Mutations in a minibinder against a Paenibacillus curdlanolyticus GCN5-related N-acetyltransferase

Target sequence: MISSNALIKLLPVDSEDPFLLAVYVSVRAEEVAAWGWDEASAHSFLRMQYDMQQRSYRAYYAESEIYAITLDGMQAGKLHVSEASDGLTLVDIALLPEFRGRGVGRHLLTNLQHRAKEAGKPLRLTVSTGNPAARLYERCGFRIVQADEMNARMEWHSSLG

Starting 80-residue binder: SKKKKKKKKKSKKDDEFDKRLDKLLNKVSKRFKPPLKHLAYQLRSDFSFSGDDEEMLEELMEEAEKELEEFLEEMEKKYQ

In silico complex, binder last:
């Protein structure tokens, strides 16, 4: 849990901002270390995979808001949100390792829930099956609405009875 | 009434997607398989929850395959 004095800000960034790739690479650093590749080859592969992900996001989410997350002025991660007429989607959220476990993600999720309530829209996300974050989302009132072997689509509605 | 029986579907398109990825994986040396497994999960996630736009999915998959093939060609030259 962050302290009540911590300042979390969202700074709009362009989809080409190099910080977004830096976050992608950083959150995968432990996985990459296990590959046994030289650094340049691993970075080249991650760049290719990152570009594929961004292309998919542009294709699926016509309206995108992309932010750098800052905590007390320090760049802490990235947030990608898409709003459509039928709902608000948390497309992606990633925190650099040193900023995890401080309540930043939950704070931002709560803010998105308030935004969705004010808009009269559900808040949606997708989480991989077996990802422990699913339990956090359930505790925040999200429910699974569709799932397969790999992914669960979850929704939150402000009018919970 | 309940419409919660959206059971897991193994569509013909899911099998075809997996076959395309397997073909690419079979072209690579063993050292590239773990990263390609993660990539396959990423692409399949996009495929499973993108909706019903088959043309968009096919275009994204073709682009991914082309980029992956180019990457693998460069890596094979480097690690000959």

All structures and effects reported here came from computational prediction, and none was measured.

Mutant 1. The L39E/L68R variant was predicted to bind far less avidly than the starting design. Binder L39 had rested against target F45, Q49 and M52, while L68 had grazed target M48 and M52. The mutant could not be placed reliably, so its contacts were unknown. Charged side chains probably suited this largely nonpolar patch poorly, although either mutation could have been responsible.

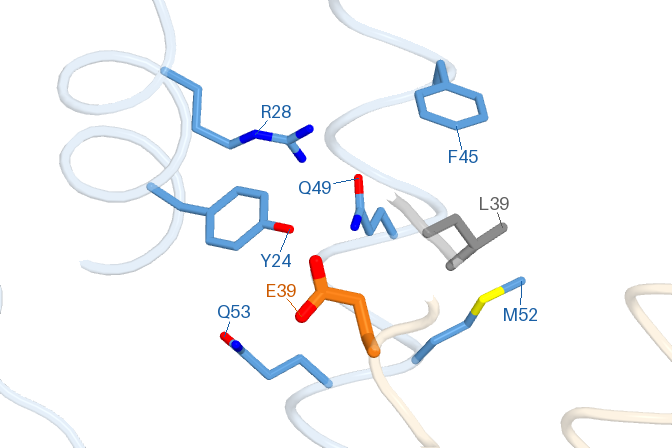
L39E overlaid on the earlier pose near target F45, Q49 and M52, with the old side chain gray, the new one orange and target residues blue. Only one of the repeated predictions is pictured each time, with dashes for its possible hydrogen bonds; some don't hold up in repeat predictions, and the text doesn't count them.

Mutant 2. As a result of P34E, F49V and S50L, predicted affinity increased. Binder position 34 made no lasting contact as either residue. F49 had leaned on target T126, whereas the smaller valine only brushed target Y60, Y61, T126 and R153. Position 50 stayed against target Y60, where leucine plausibly offered the ring more nonpolar surface than serine had. The contributions were not separated, and all three mutations were carried forward as the current lead.

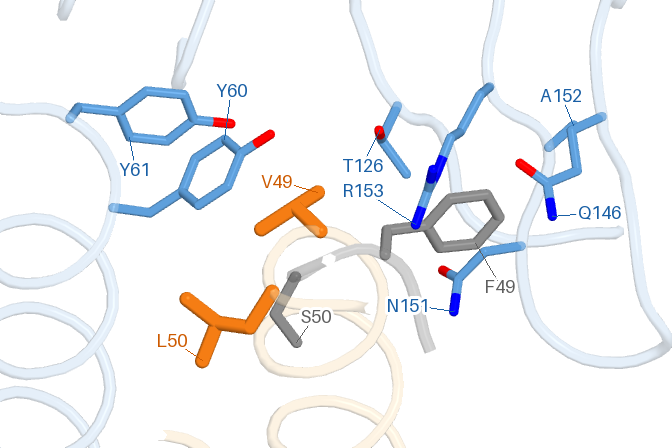
F49V and S50L with target Y60, Y61, T126 and R153.

Mutant 3. Versus the current lead, K78D/Y79F bound far worse in the prediction. Binder K78 had formed a salt bridge with target D38 and a hydrogen bond with target S41, and Y79 had hydrogen-bonded to both. Neither replacement kept a stable contact. Aspartate brought a like charge toward D38 and phenylalanine lacked the tyrosine hydroxyl, which together probably released this end of the binder's third helix.

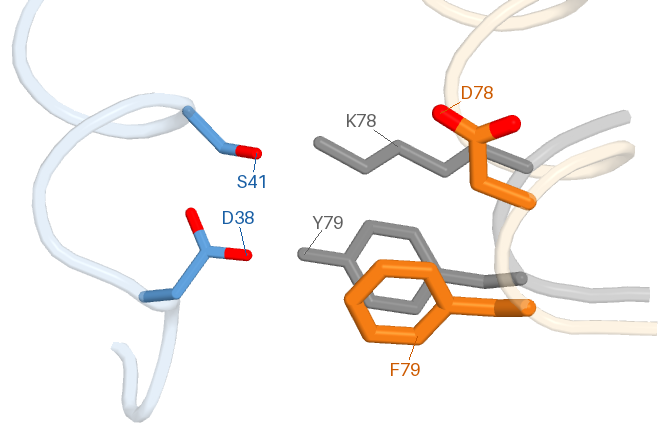
K78D and Y79F with target D38 and S41.

Mutant 4. The L60F/E67S variant was predicted to bind less strongly than the current lead. Binder position 60 touched the target only lightly, shifting from S56 and A59 toward M52 and R55. S67 lay against target M48 but gave up the salt bridge that E67 had made with target R55. Hydrogen bonds from binder R31 to target W37 and from binder S45 to target N151 also disappeared. The missing charge pair was a plausible cause, and the lead was kept.

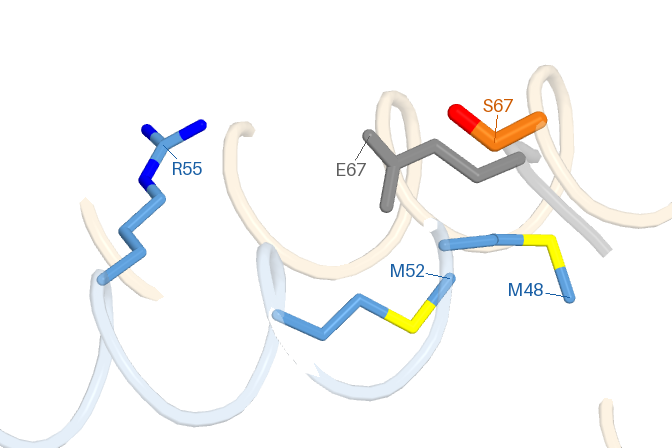
E67S with target M48, M52 and R55.

Mutant 5. Introduced into the current lead, A64N and K78Y produced a predicted gain in binding. Binder N64 retained alanine's contact with target M52 and added a hydrogen bond to target R55, whose guanidinium group is a good donor to an amide oxygen. Y78 replaced the lysine's bonds to target D38 and S41 with a hydrogen bond and close packing at D38. Binder M75 lost contact with target W37. Both mutations entered the lead.

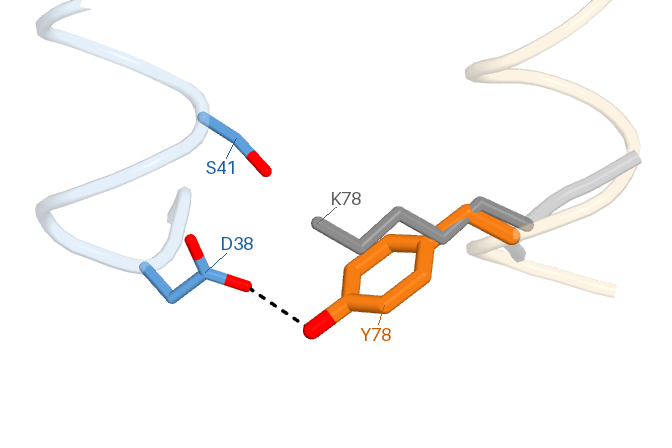
K78Y with target D38 and S41.

Mutant 6. The binder carrying H38S and S45Q outperformed the current lead in predicted binding. Binder H38 had hydrogen-bonded to target R28 and Q49. The smaller serine bonded to R28 and E31 and lay against target W35, perhaps because a compact hydroxyl fitted well between the opposite charges. Q45 lost the serine's hydrogen bond to target N151 and only skimmed the surface. Nearby, binder Q42, D46 and S48 settled against target R28, Q53 and N151, respectively, so the gain may have reflected a broader reseating of the second helix. This mutant became the lead.

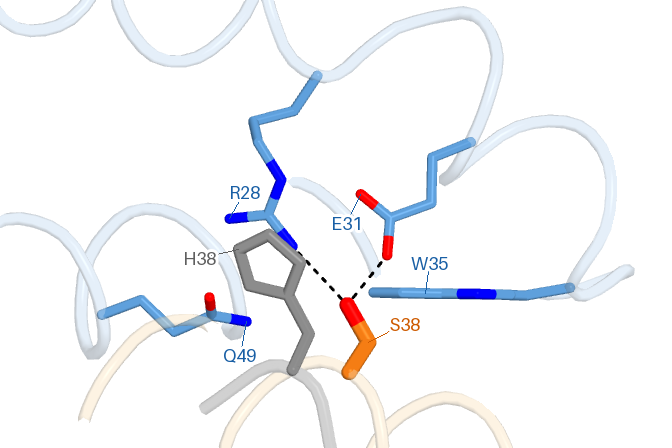
H38S with target R28, E31, W35 and Q49.

Mutant 7. The G51A/Y78H variant was expected to bind less avidly than the current lead. Binder G51 had made a backbone hydrogen bond to target Y60, which alanine replaced with simple packing. H78 hydrogen-bonded to target D38 and S41 but lacked the tyrosine's packing against D38. The loop may have needed glycine's backbone freedom, or the smaller ring may have fitted less well. Neither mutation was kept.

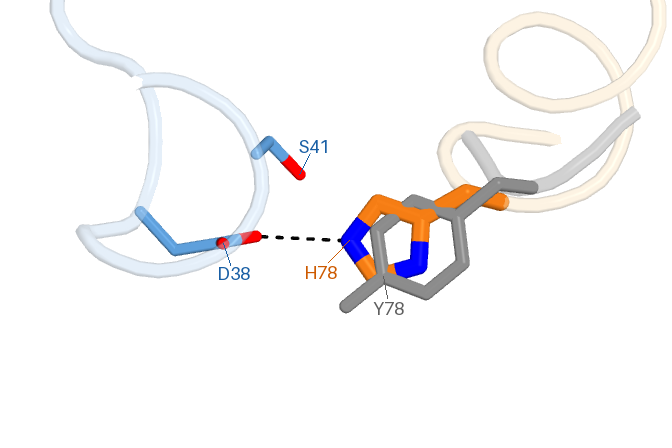
Y78H with target D38 and S41.

Mutant 8. With L39Y and Y78K, predicted affinity held at about the same level. Binder Y39 kept the leucine's contact with target Q49 and exchanged target F45 for M52. K78 restored the salt bridge to target D38 and the hydrogen bond to target S41. Both positions appeared to accept these alternatives, although opposing effects could have cancelled. The lead was unchanged.

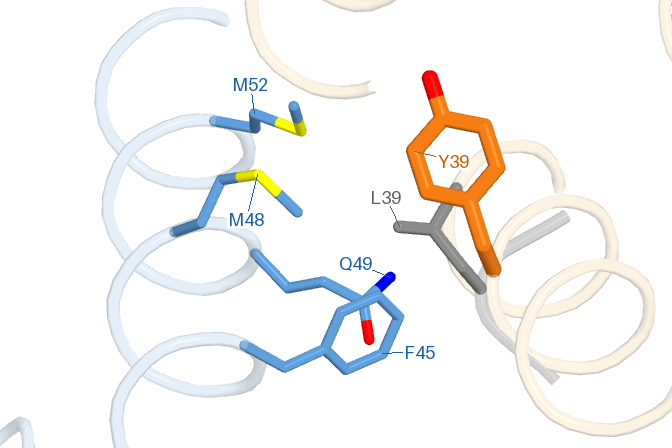
L39Y with target F45, M48, Q49 and M52.

Mutant 9. Relative to the current lead, Q42Y/N64A was computed to bind worse. Binder Y42 remained against target R28 and added a hydrogen bond to target E31. A64 still touched target M52 but could not hydrogen-bond to target R55. Binder D46 and S48 also lost their packing against target Q53 and N151. The new bond evidently did not offset these losses, and the mutant was set aside.

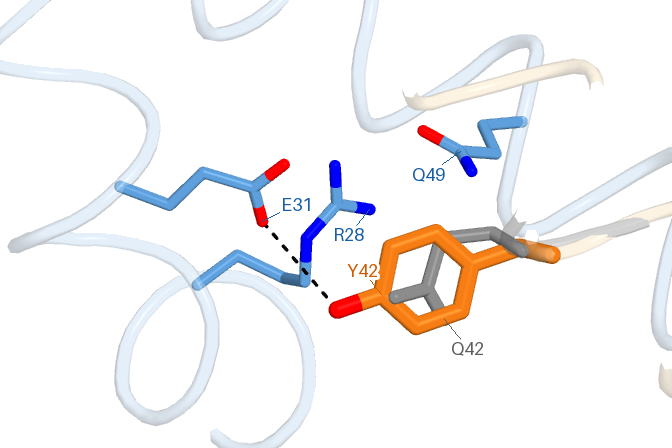
Q42Y with target R28, E31 and Q49.

Mutant 10. The N64A/Y78K variant was predicted to bind much less strongly than the current lead. It reversed both mutations of mutant 5, removing the hydrogen bond from binder position 64 to target R55 and returning position 78 to its bonds with target D38 and S41. Because Y78K had been tolerated in mutant 8, N64A was the likelier cause, although L39Y might have compensated there. The lead retained N64 and Y78.

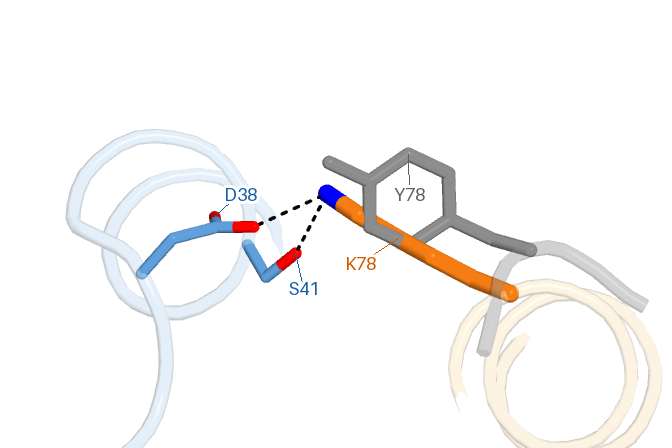
Y78K with target D38 and S41.

Mutant 11. Placed in the current lead, R44K and E59K produced essentially no net change in predicted binding. Binder K44 lay against target M150 as arginine had, consistent with a contact that either long side chain could supply. Binder position 59 did not engage the target consistently with either charge. Neither mutation was adopted.

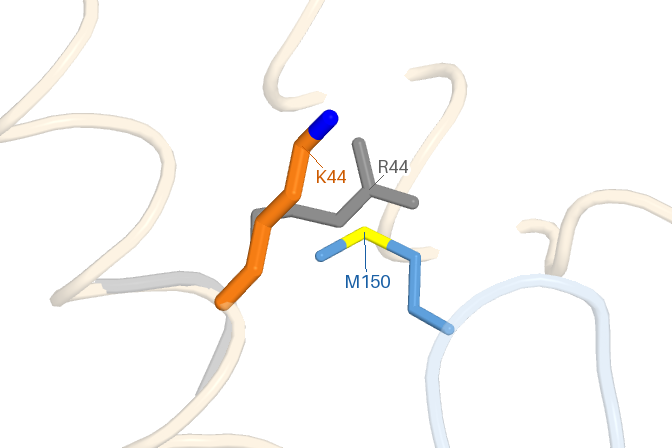
R44K with target M150.

Mutant 12. The binder carrying L39Y and R44K roughly matched the current lead in modelled binding. Binder Y39 again contacted target Q49 and M52 rather than F45, and K44 preserved the contact with target M150. Each mutation had now appeared in a neutral mutant with different partners, suggesting that both were tolerated without benefit. The lead stayed the same.

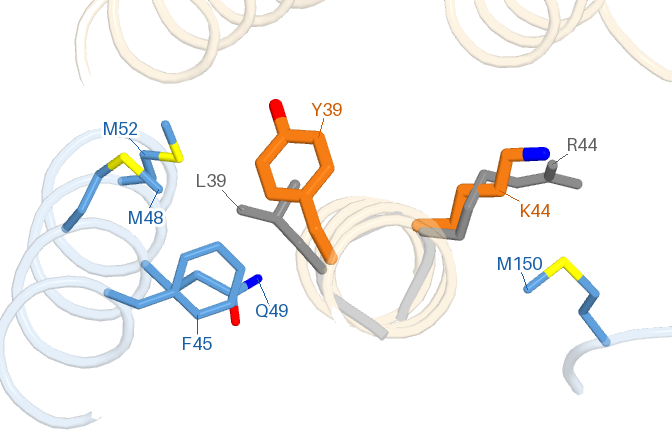
L39Y and R44K with target F45, M48, Q49, M52 and M150.

Mutant 13. The L39H/E63W variant was expected to bind far less avidly than the current lead. Binder L39 had contacted target F45 and Q49, and E63 had lain along target R55 in a salt bridge. No dependable binding arrangement emerged for the mutant. Histidine offered less nonpolar surface than leucine or tyrosine, and tryptophan replaced a complementary charge with bulk, so either could have disrupted the interface. Both were discarded.

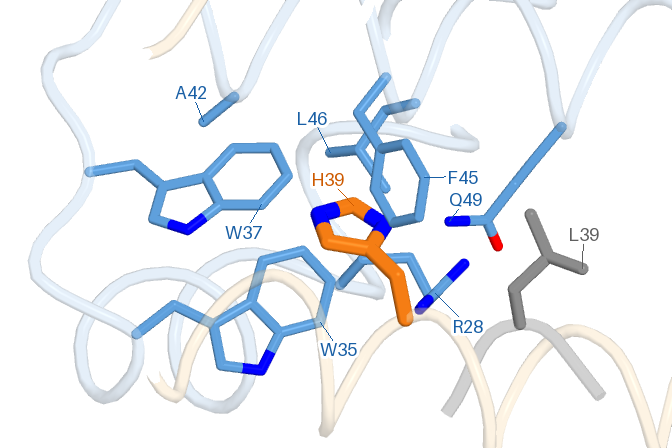
L39H overlaid on the earlier pose near target W35, W37, F45 and Q49.

Mutant 14. Following P35A and N64A, predicted affinity fell sharply. Binder A35 touched the same target aromatics as proline, namely W35, W37 and F45, though presumably with less surface. A64 again lacked the hydrogen bond to target R55. Every mutant containing N64A had lost ground, which implicated that mutation, but the contacts did not explain the size of this loss. The lead was retained.

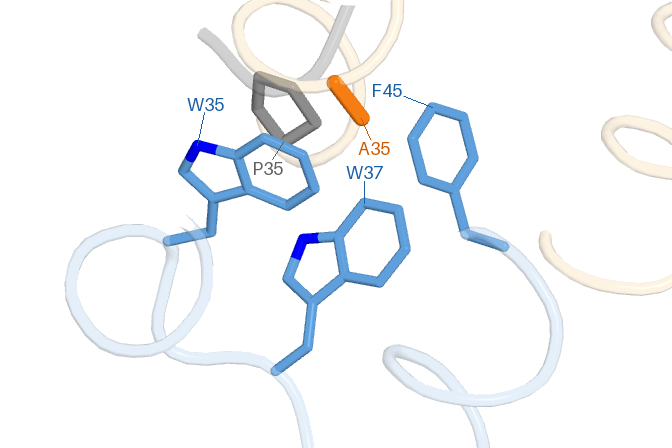
P35A with target W35, W37 and F45.

Mutant 15. Against the current lead, K3Y/L68I bound about equally well in the prediction. Binder position 3 had no persistent target contact before or after. I68 kept the leucine's contact with target M48 and also reached target M52, a conservative exchange beside flexible methionines. Neither mutation was carried forward.

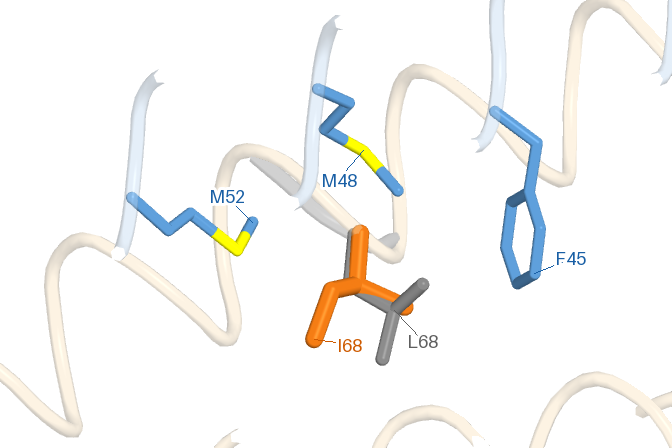
L68I with target F45, M48 and M52.

The best design overall was mutant 6, which combined P34E, H38S, S45Q, F49V, S50L, A64N and K78Y. Its interface was modelled with confidence, and it was predicted to bind far better than the starting design.

Final binder: SKKKKKKKKKSKKDDEFDKRLDKLLNKVSKRFKEPLKSLAYQLRQDFSVLGDDEEMLEELMEENEKELEEFLEEMEKYYQ

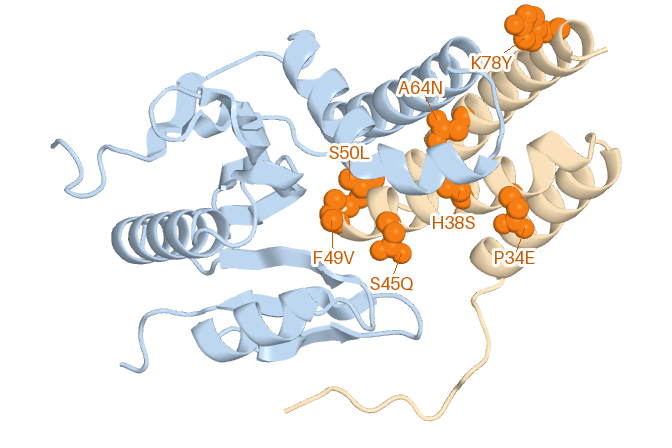
The final complex, with the target pale blue, the binder pale orange and side chains that differ from the start as orange spheres.

Taken together, the predictions favored nonpolar cover for target W35, W37, F45, M48 and M52, supplied by binder F32, P35, L39, L43, L68 and the unmutated F71. Tyrosine was tolerated at binder position 39 and isoleucine at 68. At target R55, the predictions favored acidic residues at binder positions 63 and 67 and an asparagine acceptor at 64. Target D38 and S41 were best served by hydrogen-bond donors, with tyrosine or lysine at binder position 78 and tyrosine at 79. The preferred design also placed a small hydroxyl, binder S38, by target R28 and E31, and binder V49, L50 and G51 by target Y60 and Y61. Because mutations were always made in combination, these assignments remained inferences. The predictions argued against charge or histidine at binder position 39, charge at 68, an acid facing target D38, and removal of any polar partner of target R55.